# Side-chain substitutions in a minibinder against a Luteimonas DUF3060 protein

The target was the DUF3060 domain-containing protein from Luteimonas.

Target sequence: MRRPALRSPAPLTAGLLVAALAACGGPADDAPIAADNATSPATPGTLRDPASGAPCAGRDVHVTRDAFRIVLDGACGAVLVTASRGAINVDHATSLRVAGDHVTVLNRRVGDVEVTGSDNTLNLTEAGEVRIGGDRNTVLARNVTSVEFEGAGNTVDPSNAPDVHDDGRDNRVL

Starting binder: MTHEELKELALEVLEGAQETIDEIIEKGHSPENKALALKVFEGAVELLDRLHEAMREAREREEAAQ

The two are predicted to dock like this:
């Protein structure tokens, strides 16, 4: 078509955008849990089994390799852990789903949380809705908006008084 | 310590570890900084595991005393 338009050596754009991306990790910890309003990130793709220190930059994360030890930098999109026997640290995530077993999570701020695996320990500060379909999971948090149980033997230990709906058995909110 | 005191300590460990990891990574993504952040993270995981055990034990003592 007419596209040998060729010209566009606009080299300056590349250099400046690098500095702007560092700000993606800057949502203050007082920002509302953005998980319920996740917008399309500008950064494409999903981080699969990232190395520790990887910047999320709003991207989704999928952890698939067992025995993981992962520290992520900045704000992430949806974090999905299908692997087992590992530990992950996320500062801010739009959502968190743990389907593996024997996973330890350190996640300061998260929107919605779903735990379908068993024997997991989640250390959260701020969380929206927490749904637990697996068994023998433990959730520590400062604030949780709501808890829904479908599994058995789970414990949620919040510092506030969340709404609770329990369709399971032997579950506790402390 | 009571279960509630141990819970507050655990939450403070979580927040403190996160702040430390953030400060390390903010100085740069050098291999040395990544290794240090990972060590802080692993230490926090182990400390929180011990605090979860202590919280369980404290809760059991408090429930038995009722």
């Amino acid at each position: 078509m007419r596209r040998p338009a060729l010209r566009s050596p606009a080299p300056l754009t590349a250099g400046l955008l690098v500095a702007a991306l560092a700000a993606c990790g800057g949502p203050a910890d007082d920002a509302p849990i953005a998980a319920d309003n996740a917008t399309s990130p500008a950064t494409p793709g999903t981080l699969r089994d990232p190395a520790s220190g990887a910047p999320c930059a709003g991207r989704d994360v999928h952890v698939t390799r067992d025995a993981f030890r992962i520290v992520l930098d900045g704000a992430c999109g949806a974090v999905l852990v299908t692997a087992s026997r590992g530990a992950i640290n996320v500062d801010h995530a739009t959502s968190l789903r743990v389907a593996g077993d024997h996973v330890t999570v350190l996640n300061r701020r998260v929107g919605d949380v779903e735990v379908t695996g068993s024997d997991n320990t989640l250390n959260l500060t701020e969380a929206g809705e927490v749904r637990i379909g697996g068994d023998r999971n433990t959730v520590l948090a400062r604030n949780v908006t709501s808890v829904e149980f479908e599994g058995a033997g789970n414990t949620v230990d919040p510092s506030n008084a969340p709404d609770v709906h329990d369709d399971g058995r032997d579950n506790r909110v402390l | 310590m009571t279960h509630e005191e141990l819970k507050e300590l655990a939450l403070e460990v979580l927040e403190g570890a996160q702040e430390t990891i953030d400060e390390i990574i903010e100085k740069g993504h050098s291999p040395e900084n990544k290794a240090l952040a990972l060590k802080v993270f692993e230490g926090a995981v182990e400390l929180l595991d011990r605090l979860h055990e202590a919280m369980r034990e404290a809760r059991e003592r408090e429930e038995a005393a009722q």

Nothing was measured in a lab: all structures and effects on binding are model predictions.

## Candidate 1: K7F

Lys7, in the binder's first helix, formed a salt bridge with the target's Asp157, hydrogen-bonded to the backbone of Pro158 and lay against Leu140. Replacing it with phenylalanine had a negative predicted effect. The binder could no longer be placed reliably, probably because the ring offered neither a charge for Asp157 nor a donor for the backbone.

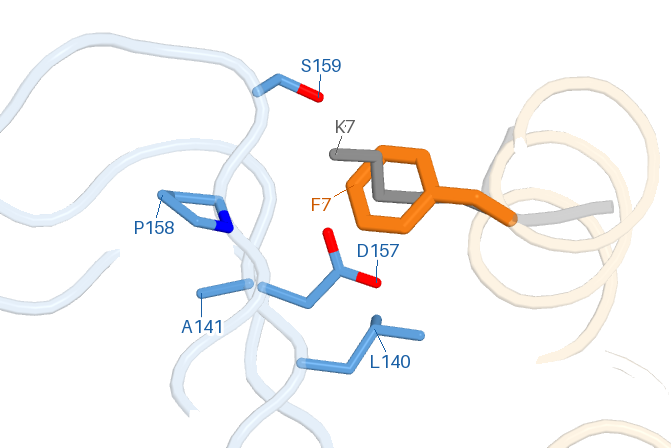
K7F near the target's Leu140, Asp157 and Pro158, with the old side chain gray, the new one orange and target residues blue. In every panel, a dashed line is a polar contact in that particular model; some don't hold up in repeat predictions, and the text doesn't count them.

## Candidate 2: V45A

In the binder's second helix, Val45 rested against the target's Leu106. The predicted effect of trimming it to alanine was negative. Ala45 only grazed Leu106, suggesting that a methyl group was too small to cover this hydrophobic spot.

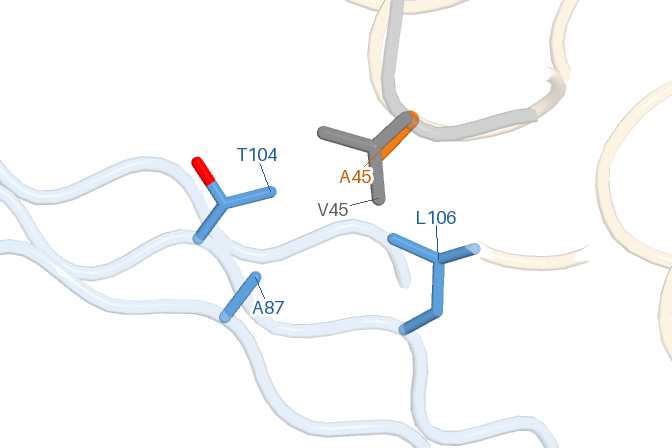
V45A beside the target's Ala87, Thr104 and Leu106.

## Candidate 3: Q18F

The binder's Gln18, in the first helix, hydrogen-bonded to the target's Asn89 and touched Asp91 and Arg108. With phenylalanine there, the predicted effect was strongly positive, and this candidate became the reference.

Phe18 lay across the target's Asn89, Leu106, Asn107 and Arg108, with a backbone hydrogen bond to Arg108. The binder's Leu38 and Val45 also gained contacts with the target's Arg69 and Ala87, respectively. Covering this surface with a broad ring was apparently worth more than the amide's hydrogen bond.

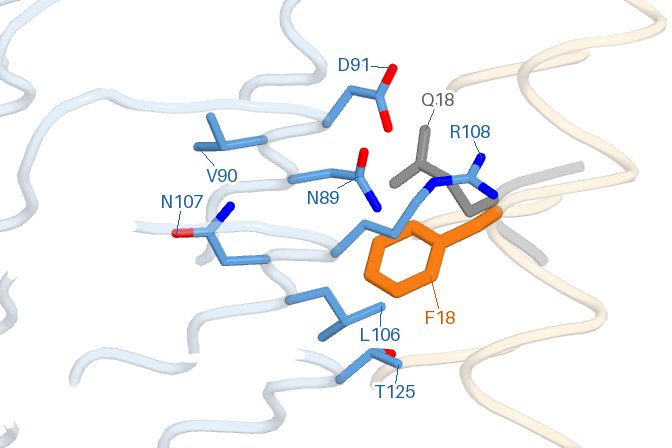
Q18F among the target's Asn89, Leu106, Asn107 and Arg108.

## Candidate 4: R50E

Arg50, in the binder's second helix, had no lasting contact with the target. Reversing its charge gave a negative predicted effect. Glu50 also stayed clear of the target, while the binder's Val45 lost touch with the target's Ala87. The contacts offered no clear explanation.

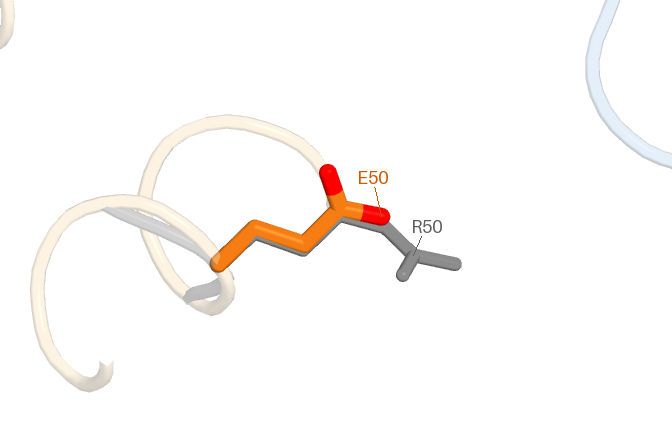
R50E, with the old binder overlaid on the new pose and no target residue near enough to draw.

## Candidate 5: K39E

Lys39, earlier in the same binder helix, likewise made no persistent target contact. For glutamate, the predicted effect was strongly negative.

Glu39 did not engage the target either. The target's Arg69 exchanged the binder's Leu38 for Glu42 as a neighbor, and the Val45 contact with the target's Ala87 disappeared. Altered charge may have shifted the helix, but the size of the loss remained unexplained.

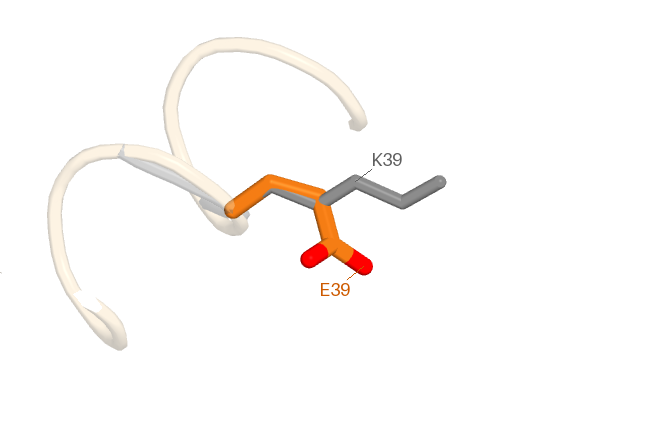
K39E, with the old binder overlaid on the new pose and no target residue within drawing range.

## Candidate 6: F41Q

From the binder's second helix, Phe41 covered the target's Val71, Ala87, Ile88, Asn89 and Leu106. Substituting glutamine produced a large negative predicted effect.

Gln41 hydrogen-bonded to Asn89 and the backbones of the target's Ile70 and Ala87, but no longer touched Ile88 or Leu106. The new polar bonds seemingly could not repay the loss of a large nonpolar group on a mostly hydrophobic patch.

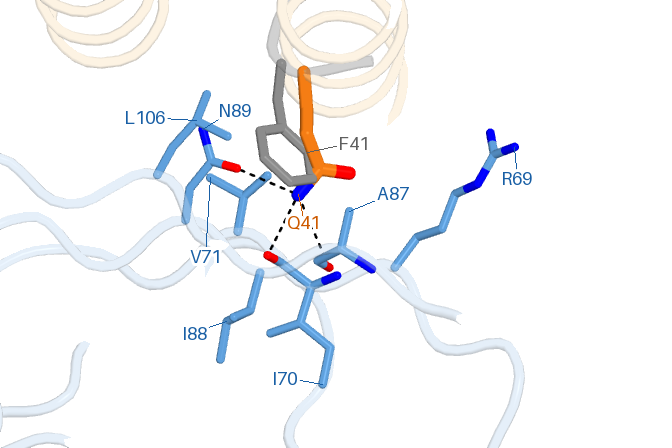
F41Q over the target's Ile70, Val71, Ala87, Asn89 and Leu106.

## Candidate 7: F18I

The reference's Phe18 spanned the target's Asn89 and Leu106 through Arg108. Isoleucine's predicted effect was strongly negative.

Ile18 reached only Asn107 and Arg108, and the backbone hydrogen bond was gone. The binder's Lys34, Leu38 and Leu48 lost contacts too. Hydrophobicity alone appeared insufficient, with a short, branched side chain unable to match the ring's breadth.

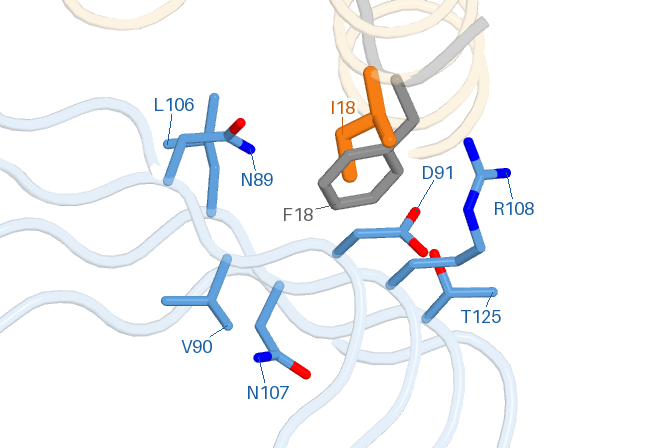
F18I next to the target's Asn89, Leu106, Asn107 and Arg108.

## Candidate 8: H3M

Near the binder's N-terminus, His3 hydrogen-bonded to the target's Asp157 and leaned on Leu174. Methionine brought a large negative predicted effect, and no dependable binding pose emerged. It could plausibly have suited the leucine, but had no side-chain donor for Asp157.

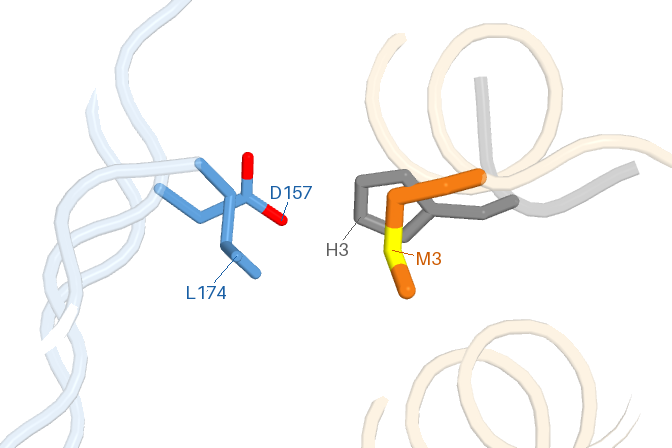
H3M by the target's Asp157 and Leu174, with the variant overlaid on the earlier pose.

## Candidate 9: E12R

Glu12, in the binder's first helix, only brushed the target's Arg142. When it became arginine, the predicted effect was strongly negative, and the binder's placement turned uncertain. Repulsion from Arg142 may have contributed, although such a faint original contact could hardly explain the result alone.

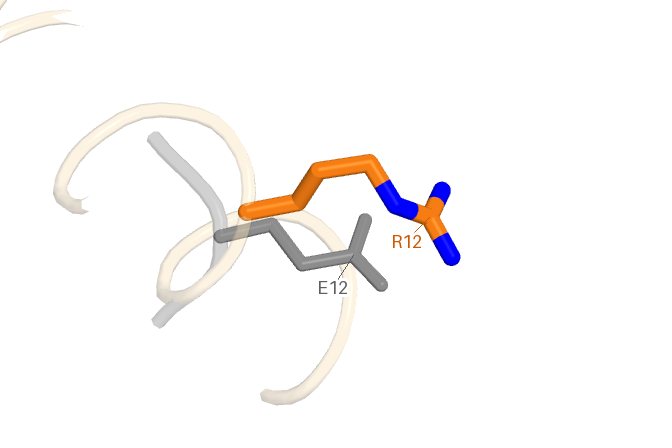
E12R, with the variant overlaid on the earlier pose and no target residue close enough to show.

## Candidate 10: H3Y

This substitution put tyrosine in place of the binder's His3, the partner of the target's Asp157 and Leu174. The predicted effect was neutral, so the reference kept histidine.

Tyr3 preserved the hydrogen bond to Asp157 and lay against both target residues. Together with the methionine result, this suggested that the position needed a hydrogen-bond donor, perhaps on a ring.

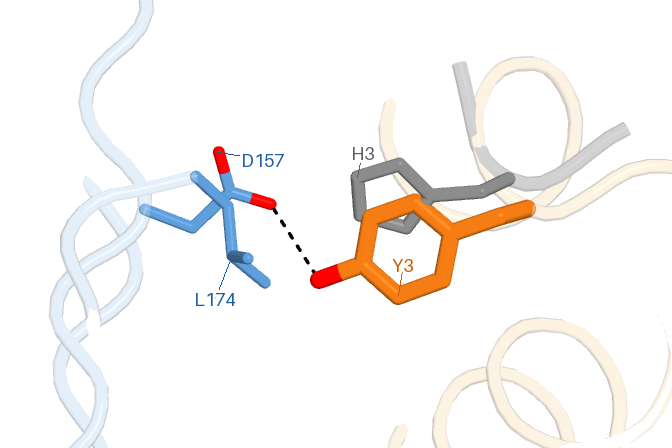
H3Y alongside the target's Asp157 and Leu174.

## Candidate 11: E63K

Toward the end of the binder's second helix, Glu63 formed a salt bridge with the target's Arg172. Switching to lysine had a negative predicted effect. Lys63 put a positive charge near Arg172, likely turning attraction into repulsion where the binder's Arg59 already supplied a like charge.

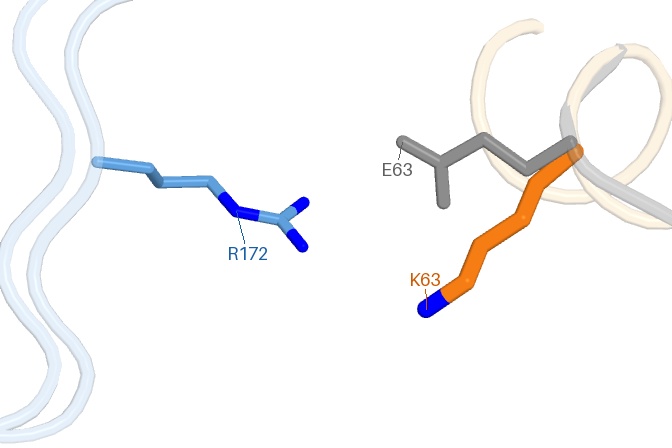
E63K facing the target's Arg172, with the old binder overlaid on the new pose.

## Candidate 12: L11F

Leu11, in the binder's first helix, sat against the target's Leu140, Ala141 and Arg142. Phenylalanine delivered a large positive predicted effect and joined Phe18 in the new reference.

Phe11 touched the same residues, so the gain may have come from a flat ring fitting them better. Elsewhere, the binder's Glu15 settled against the target's Arg142 and Glu42 formed a salt bridge with the target's Arg69, while Val45 left the target's Ala87.

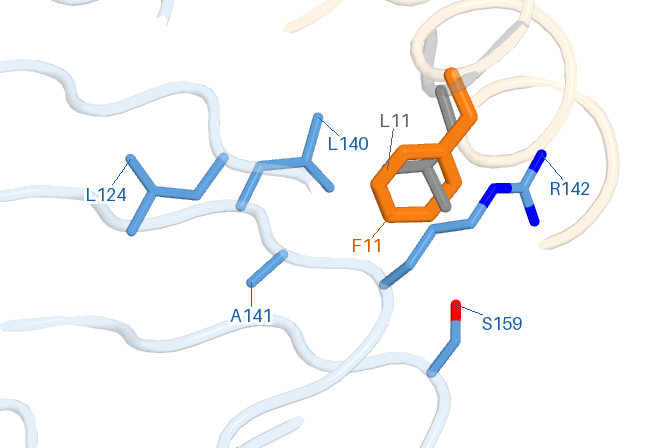
L11F against the target's Leu140, Ala141 and Arg142.

## Candidate 13: F11I

Here isoleucine replaced the binder's Phe11, which covered the target's Leu140 through Arg142. The predicted effect came out strongly negative.

Ile11 retained only Leu140, and salt bridges from the binder's Glu8 and Glu42 to the target's Arg142 and Arg69 broke. Since leucine had reached Ala141 and Arg142, branching close to the backbone was probably a poor fit.

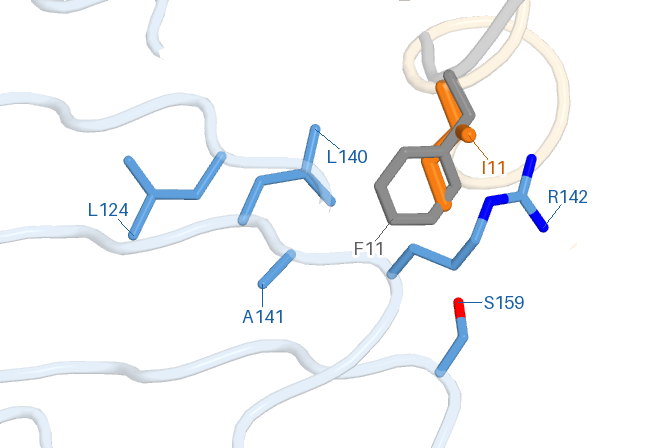
F11I near the target's Leu140, Ala141 and Arg142.

## Candidate 14: F11H

The same binder ring, lying over the target's Leu140, Ala141 and Arg142, was next changed to histidine. The predicted effect was negligible, and Phe11 stayed in the reference.

His11 kept those neighbors, although the binder's Glu42 lost its salt bridge to the target's Arg69. Tolerance of a more polar ring implied that flat shape mattered more than hydrophobicity.

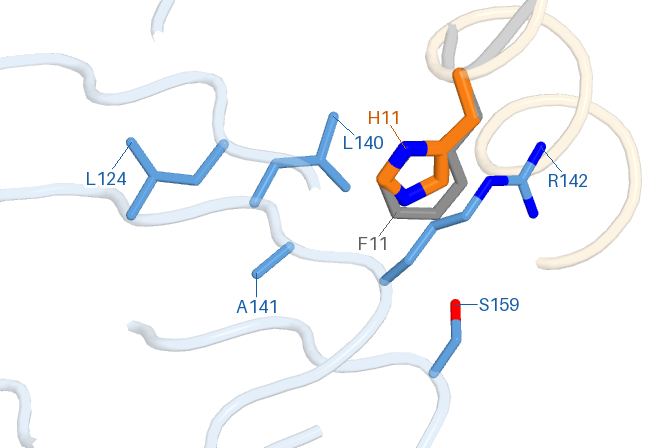
F11H at the target's Leu140, Ala141 and Arg142, with the old binder overlaid on the new pose.

## Candidate 15: E8Q

Glu8, in the binder's first helix, made a salt bridge with the target's Arg142. Neutralizing it to glutamine had essentially no predicted effect, and the substitution was not retained.

Gln8 hardly reached Arg142, and the binder's Glu15 lost its packing against that arginine, while Phe18 regained a backbone hydrogen bond to the target's Arg108. The salt bridge seemed dispensable, perhaps because solvent exposure weakened it.

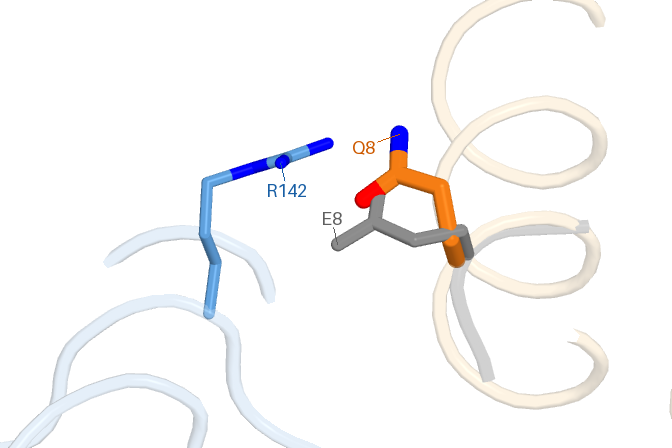
E8Q beside the target's Arg142, with the old binder overlaid on the new pose.

## Candidate 16: F41L

The binder's Phe41 still covered the target's Val71, Ala87 through Asn89, and Leu106. For leucine, the predicted effect was negative.

Leu41 held Val71, Ala87 and Leu106 but gave up Ile88 and Asn89, with the binder's Ile21 now touching Asn89. Leucine's nonpolar character probably softened the loss relative to glutamine, though the two were tested against different references and neither matched the ring.

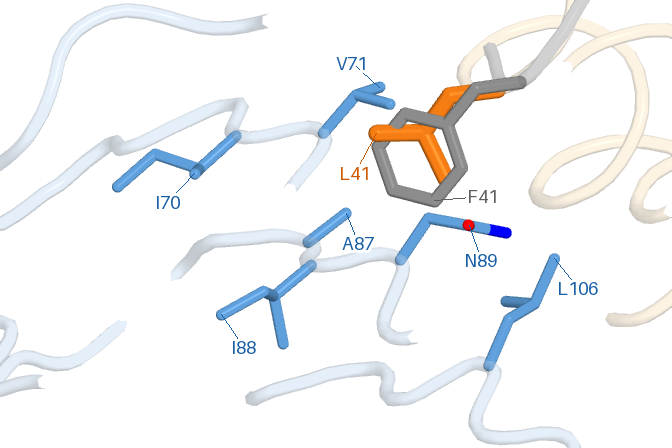
F41L above the target's Val71, Ala87, Ile88, Asn89 and Leu106.

## Candidate 17: F18N

Asparagine was substituted for the binder's Phe18, which rested on the target's Asn89, Leu106, Asn107 and Arg108. A large negative predicted effect followed.

Asn18 made only a hydrogen bond to Asn89. As with the original glutamine, that bond apparently could not compensate for the surface a ring covered.

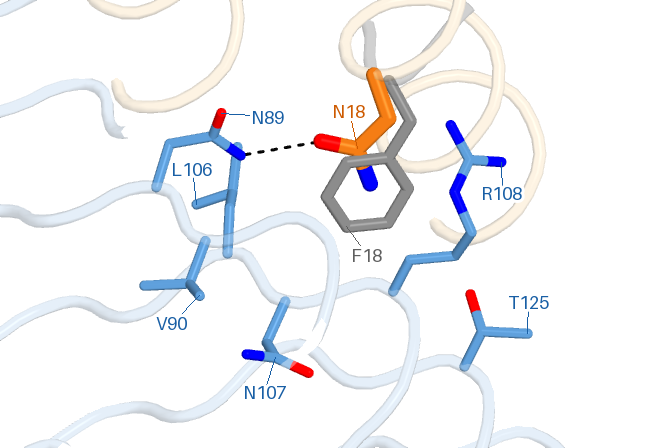
F18N near the target's Asn89, Leu106, Asn107 and Arg108.

## The resulting design and the target's preferences

Candidate 12 was the best overall, carrying Q18F and L11F. It had a confidently modelled interface and was predicted to be far better than the starting binder.

Final binder: MTHEELKELAFEVLEGAFETIDEIIEKGHSPENKALALKVFEGAVELLDRLHEAMREAREREEAAQ

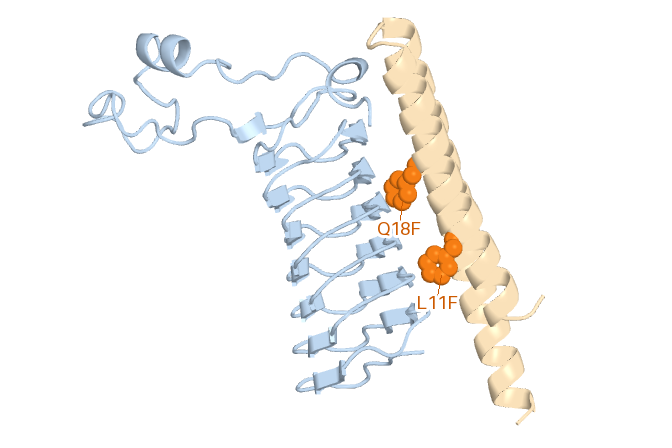
The final complex, with the target pale blue, the binder pale orange and the side chains changed from the start as orange spheres.

The predictions favored flat rings laid across the target's strands. Phenylalanine did best at binder position 18, over the target's Asn89 and Leu106 through Arg108, and at position 41, over Val71, Ala87 through Asn89, and Leu106. Position 11, over the target's Leu140 through Arg142, accepted phenylalanine or histidine. Position 45 preferred valine to alanine.

Around these rings, the predictions favored specific polar partners: histidine or tyrosine at binder position 3 and lysine at 7 for the target's Asp157, and glutamate at 63 for the target's Arg172. The charge at binder position 8 appeared optional.

The changes to avoid, by these predictions, were replacing the rings with aliphatic or amide side chains, removing the donors facing the target's Asp157, and reversing the charge at binder positions 12, 39, 50 or 63. Even binder residues with little or no target contact were not necessarily free to change.